Client: The target is a single-stranded DNA-binding protein from leotiomyceta: MTLVGRLGADPELTDTGKGQVIKYVVGTSYGPKENRQTSWFRVASFAPEGSPQRDLVMGLTKGTLVYLEGDATMRTYEDSDGKKQSSLSLVQTKVEVLKRPQPKEEEIAPEAANA

The starting nanobody, numbered sequentially along its chain, is: QVQLVESGGGLVQAGGSLRLSCAASGRTSRVFAMGWFRQAQGKEREFVATIDLRDGKTYYTNSVKGRFTISRDDATNTVYLQMNSLKPEDTAIYYCAALAGPHRLITFDEIFYDYWGQGTQVTVSS

The two are predicted to dock like this:
């Protein structure tokens, strides 16, 4: 699965007992301008510490426009009303920065200090 | 930051019942779902049940559907797992887990749950 979208929050690093995972969300918007819709995707990255992809993912910030490739898995469960509900899990295989957010909000030390 | 504390585990005979509790504390305002996972010895941790705290909808893995019931008490930030007709196959460490964040999407994949309890042992003897 491939998509282009913006991060909804800064990525978070979590220990899972089996290793580290970086979690982030990507929003995609499309449709007519009068009825624009946004879809949100939860994304996990298992890029190993010290790898270029690990450094790239940990450097992402809210609002960054990215190109994302990932392995998608969809699982369906019934809710309490008996209706089918679907959950999409996306495991990143590749991410590339297309456009960083406006530096005015982050022109101060934190982004520059971490780069 | 959210802390989750499970209780109510123990030893029970097959066909019996147990009720697990999970109390949430800390900054719980961003938590929109709470659920249960379990891990049997030598196996991967698996989804059991979740409740969406926004609308009260509940979700179950097939092997527990009809036997387990997840519920909540909003006054105490506590969710419960009522486990009936217990089988030896239900023996596992049961973990409470919570979903938080801006996008409020329900998931059944453990890698996306943001907060975890310490686990409570449930042992079902034959």
């Amino acid at each position: 699965m491939t998509l282009v979208g913006r991060l909804g929050a800064d990525p978070e690093l979590t220990d899972t007992g089996k290793g580290q995972v970086i979690k982030y969300v990507v929003g995609t918007s499309y449709g007519p301008k009068e009825n624009r819709q946004t879809s949100w995707f939860r994304v996990a990255s298992f890029a190993p510490e010290g790898s270029p992809q690990r450094d790239l993912v940990m450097g992402l910030t809210k609002g960054t426009l990215v190109y994302l490739e990932g392995d998608a898995t969809m699982r369906t469960y019934e809710d309490s009303d008996g209706k089918k509900q679907s959950s999409l899990s996306l495991v990143q295989t590749k991410v590339e920065v297309l456009k960083r957010p406006q530096p005015k909000e982050e022109e101060i030390a934190p982004e520059a200090a971490n780069a | 930051q959210v802390q989750l504390v499970e209780s109510g585990g123990g030893l029970v005979q097959a066909g019996g019942s147990l009720r697990l509790s999970c109390a949430a504390s800390g900054r719980t305002s961003r938590v929109f779902a709470m659920g249960w996972f379990r891990q049997a010895q030598g196996k991967e941790r698996e989804f059991v049940a979740t409740i969406d705290l926004r609308d009260g909808k509940t979700y179950y893995t097939n092997s527990v559907k009809g036997r387990f019931t997840i519920s909540r008490d909003d006054a105490t930030n506590t969710v419960y797992l009522q486990m009936n007709s217990l089988k030896p196959e239900d023996t596992a460490i049961y973990y409470c887990a919570a979903l938080a964040g801006p996008h409020r999407l329900i998931t059944f994949d453990e890698i996306f749950y943001d907060y975890w309890g310490q686990g409570t042992q449930v042992t079902v003897s034959s």

Consultant: All structures and outcomes here come from computation rather than experiment.

Client: What does T107R+F108E do in the binder's CDR3? T107 hydrogen-bonds to the target's S87, and F108 rests against its Y77 and S87.

Consultant: The mutant ranks lower than the start, with no reliable placement. Replacing an aromatic contact with a charge may hurt, though either swap could be responsible.

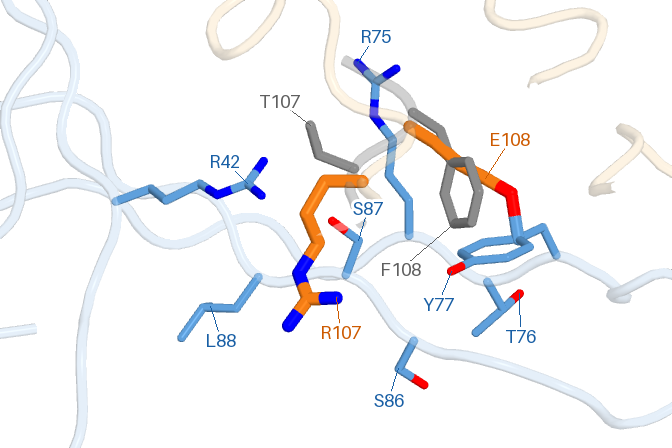
T107R+F108E near the target's R42, Y77 and S87, with old side chains gray, new ones orange and target residues blue. Dashes in these pictures mark polar contacts in a single prediction; the text follows the consensus of the predictions, so the two can differ.

Client: And F32S+A100G+H103F+T107D? F32 in CDR1 grazes the target's R42, A100 has no steady partner, H103 lies against V25 and W40, and T107 bonds to S87.

Consultant: It ranks lower. Its position on the target is uncertain, so contacts cannot single out a cause.

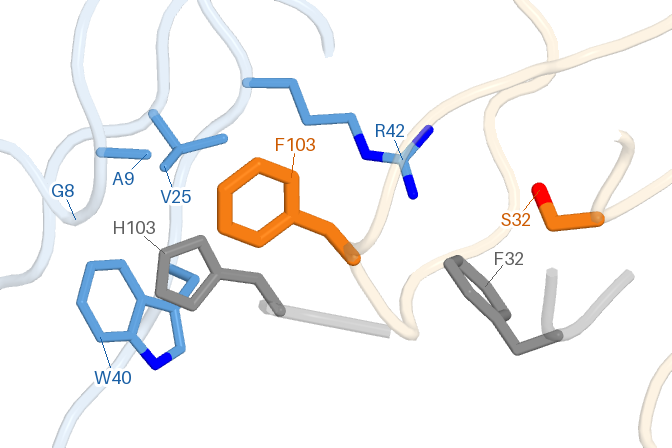
H103F and F32S near the target's V25, W40 and R42.

Client: What about T107Y+D109Q? The old residues hydrogen-bond to the target's S87 and S89, respectively.

Consultant: The ranking drops, and no dependable pose emerges. Tyrosine may be too bulky, or the lost charge may matter.

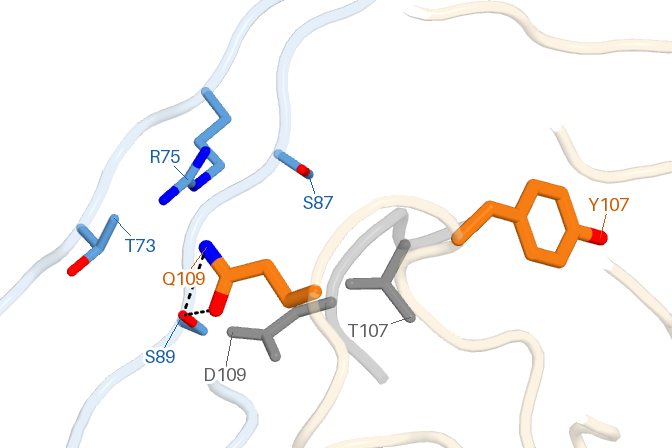
T107Y+D109Q near the target's R75, S87 and S89.

Client: How does Y59L+L99Y fare? Y59 in CDR2 leans on the target's D79 and Q85, while L99 in CDR3 brushes R42.

Consultant: Lower than the start, without a convincing pose. Leucine may be a poor substitute for the flat ring, but L99Y confounds that reading.

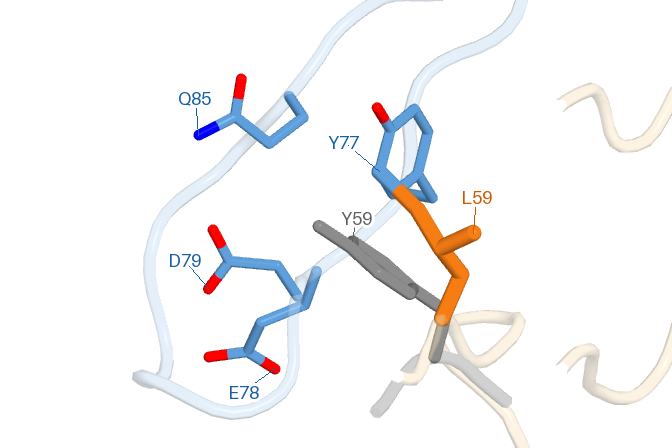
Y59L near the target's D79 and Q85.

Client: Take F112L alone. This CDR3 phenylalanine nestles against the target's R42, V43, A44 and S89.

Consultant: That mutant ranks lower and cannot be placed reliably. Leucine is also hydrophobic, so the ring's size and shape probably matter.

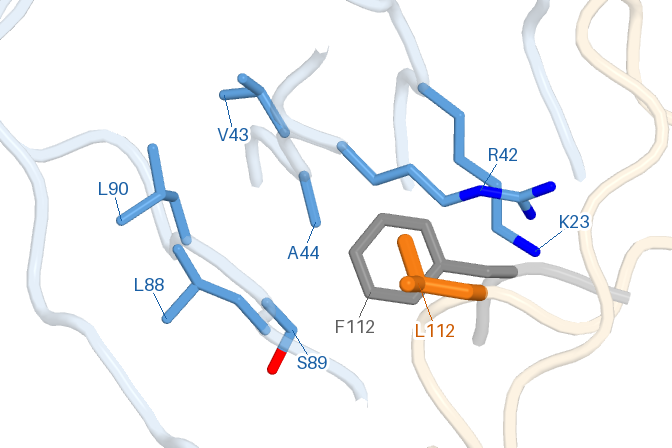
F112L near the target's R42, V43, A44 and S89.

Client: And F112P, at that same patch?

Consultant: It too ranks lower, with an uncertain pose. Proline removes the aromatic ring and constrains the backbone, probably leaving the patch poorly covered.

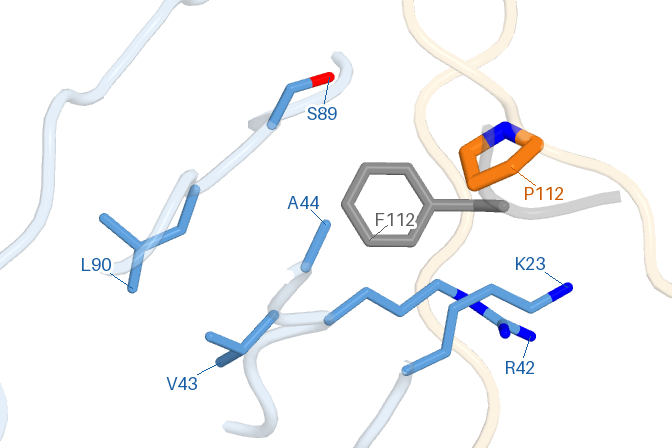
F112P, overlaid on the earlier design's pose, near the target's R42, A44 and S89.

Client: What of H103I+R104P? H103 contacts the target's V25 and W40, and R104 skims R42.

Consultant: This ranks higher and becomes the best design so far. I103 keeps both contacts, while P104 has no steady partner. Isoleucine may suit that hydrophobic surface, and proline may stiffen the loop or relieve repulsion from R42. Their contributions are not separated.

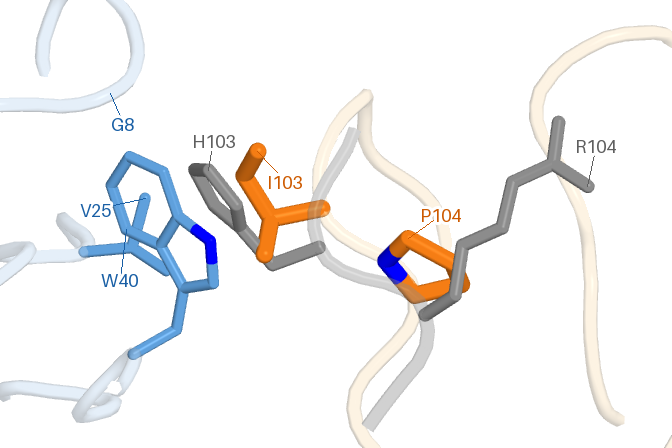
H103I+R104P near the target's V25 and W40.

Client: From there, I106L+D109E? In this design, I106 only just reaches the target's S87, and D109 its S89.

Consultant: The ranking is about level, so neither swap is kept. L106 makes a backbone hydrogen bond to R42, and the longer E109 forms a salt bridge with R75, but these contacts bring no evident net gain.

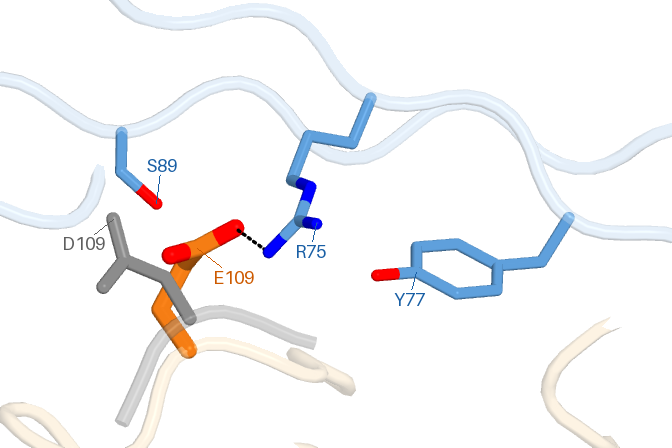
D109E near the target's R75 and S89.

Client: How about K57E+A100Y+T107N+D109Q? K57 in CDR2 forms a salt bridge with the target's D79, and A100 has no regular contact. T107 touches R42 and bonds to S87, while D109 grazes S89.

Consultant: It ranks far lower, with no trustworthy pose. Glutamate facing the acidic D79 could be repelled, although the other swaps may contribute.

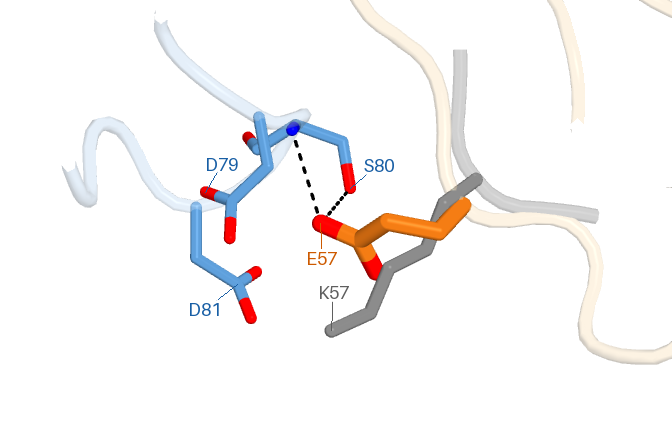
K57E near the target's D79, S80 and D81.

Client: And L99N+Y113H? These CDR3 residues lightly touch the target's R42 and K23, respectively.

Consultant: There is little change in rank, and the pair is left behind. N99 still brushes R42, and H113 bonds to K23 through its backbone. Neither side chain seems decisive here.

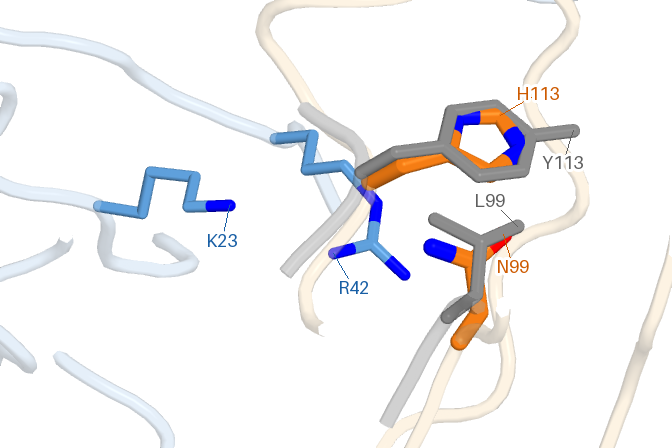
L99N+Y113H near the target's R42 and K23.

Client: What happens with Y59F+A100G? Y59 lies against the target's D79 and Q85, and A100 lacks a steady contact.

Consultant: The mutant ranks higher, and both swaps carry forward. F59 keeps those contacts, so the hydroxyl looks dispensable. G100 has no steady partner, but F108 gains a backbone hydrogen bond to the target's S87, and I111 reaches its V21. Glycine might let CDR3 settle differently, though neither swap is isolated.

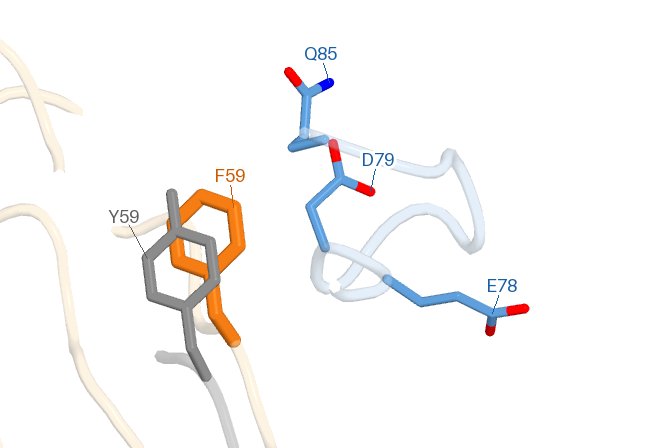
Y59F near the target's E78, D79 and Q85.

Client: Consider S29F+F32Y+M34I in CDR1, together with R54S in CDR2. Only F32 touches the target, faintly, at R42.

Consultant: Together they rank higher, giving the best design so far. Y32 still grazes R42, and the others make no steady contact. The binder's P102 now meets the target's V25, I111 leaves V21, and D114 is no longer close to the like-charged E12. Any benefit is probably indirect.

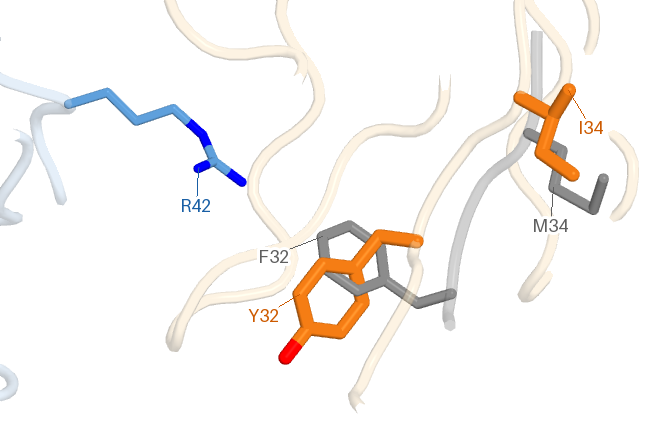
F32Y and M34I with the target's R42.

Client: What about G56Y+F108L? G56 in CDR2 has no stable contact. F108 sits against the target's R75, Y77 and S87, with its backbone bonded to S87.

Consultant: This one ranks lower. Y56 finds no partner, and L108 keeps only Y77. The binder's F47 loses Y77, F59 shifts from Q85 to Y77, and T107 bonds to S87. Leucine probably fills the site less well, although G56Y may share the cost.

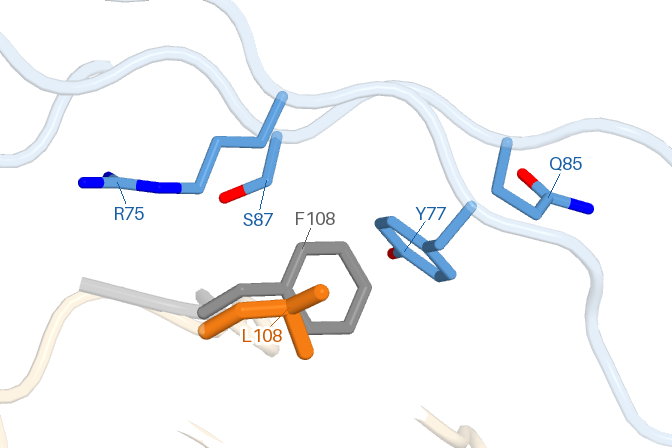
F108L near the target's R75, Y77 and S87.

Client: And G56Q+L105Q? G56 is free of steady contacts, while L105 lies against the target's W40 and R42 and bonds to R42 through its backbone.

Consultant: It ranks about the same and is not adopted. Q56 finds no partner, and Q105 loses the packing but keeps the backbone bond, suggesting that leucine is not essential there.

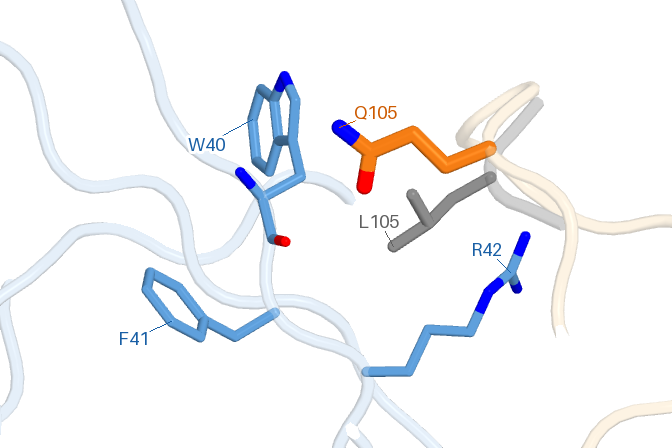
L105Q near the target's W40 and R42.

Client: How does F108R+I111L do? F108 contacts the target's R75, Y77 and S87. I111 touches its F46 and makes a backbone bond to K23.

Consultant: The mutant falls far lower and has no credible pose. Arginine beside R75 could be repelled while also giving up the ring's fit. The part played by I111L is unknown.

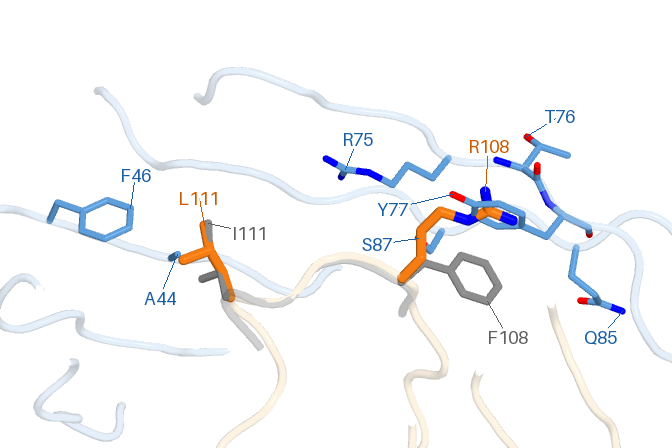
F108R+I111L, overlaid on the earlier design's pose, near the target's F46, R75 and Y77.

Client: What about T58A+T107R? T58 in CDR2 makes backbone hydrogen bonds with the target's S80, and T107 rests against R42.

Consultant: Far lower, with the placement unresolved. Alanine could in principle keep backbone bonds, so suspicion falls more on a long, positive side chain beside R42.

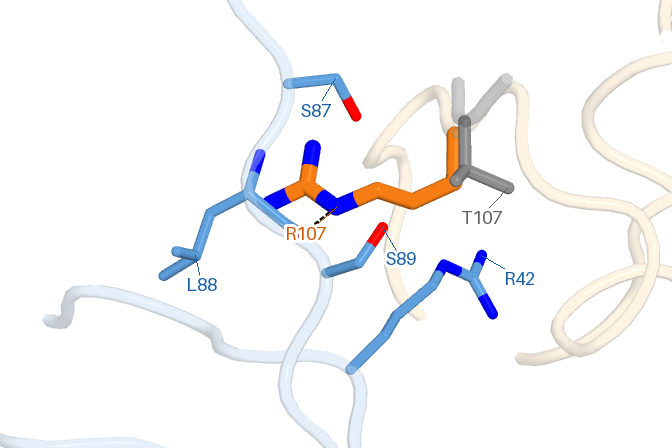
T107R near the target's R42, S87 and S89.

Client: And T58S+L99D+I103V+D109Q? T58 bonds to the target's S80, and L99 touches R42. I103 contacts V25 and W40 and bonds to R42. D109 now pairs with R75 and hydrogen-bonds to S89.

Consultant: It ranks far lower. S58 keeps part of the S80 bonding, and D99 gains a salt bridge with R42. V103 keeps its packing but loses the R42 bond, while Q109 retains S89 without the R75 salt bridge. The backbone bond to S87 passes from F108 to I106, and D114 nears the target's E12 again. These losses plausibly outweigh the gains.

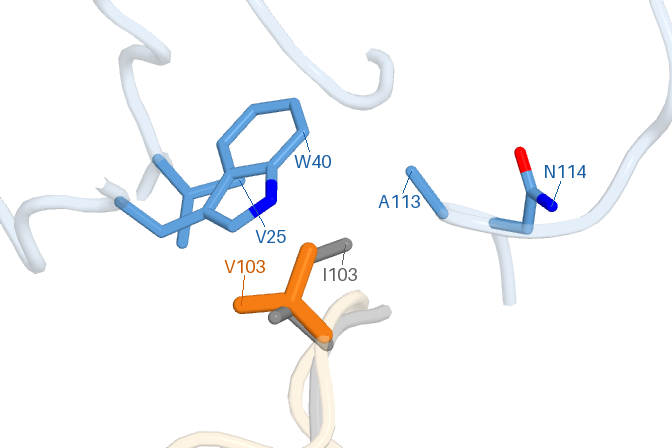
I103V near the target's V25 and W40.

Client: What does T107S do alone? The threonine lies against the target's R42.

Consultant: It ranks higher and is kept. S107 lightly touches R42, S87 and S89, and the binder's D109 now also rests against R75. Dropping a methyl group may ease a tight spot, consistent with the lower ranks of mutants carrying larger residues here, though those all had other swaps.

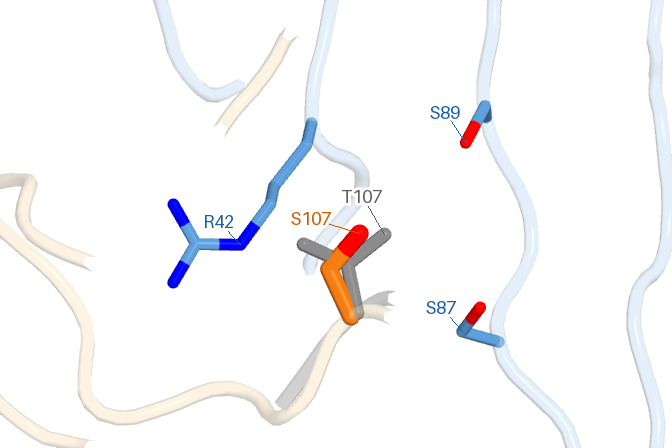
T107S near the target's R42, S87 and S89.

Client: Which design is best overall?

Consultant: The one carrying S29F+F32Y+M34I+R54S+Y59F+A100G+H103I+R104P+T107S. It ranks far higher than the start and has a confidently predicted interface.

Its sequence is: QVQLVESGGGLVQAGGSLRLSCAASGRTFRVYAIGWFRQAQGKEREFVATIDLSDGKTFYTNSVKGRFTISRDDATNTVYLQMNSLKPEDTAIYYCAALGGPIPLISFDEIFYDYWGQGTQVTVSS

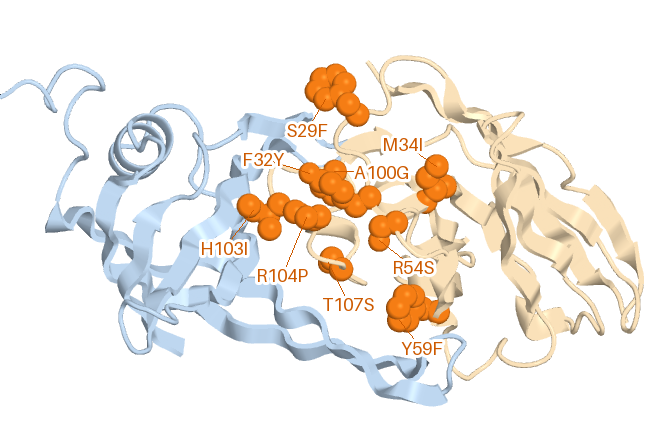
The final complex, with the target pale blue, the binder pale orange and side chains that differ from the start as orange spheres.

Client: So what does this target want from a binder?

Consultant: The predictions favor a CDR3 that lays hydrophobic side chains across the target's strands. The clearest case is F112, against the target's R42, V43, A44 and S89. Mutants with several swaps also support F108 against R75, Y77 and S87, and I103 against V25 and W40. Position 107 does best with a small serine, and 109 seems to suit an acid facing R75.

In the model, backbone bonds from the binder's G100, I103 and L105 hold the target's R42, while I111 covers F46. CDR2 offers the aromatic F59 to the target's E78, D79 and Q85, and the T58 backbone to S80. The binder's K57 and K65 complement that acidic stretch, while its R30 pairs with the target's E12 and its D114 with K23.

The predictions argue against losing the rings at 108 and 112, adding bulk at 107, neutralizing 109 or facing a target charge with a like one, though only the changes at 112 are seen in isolation.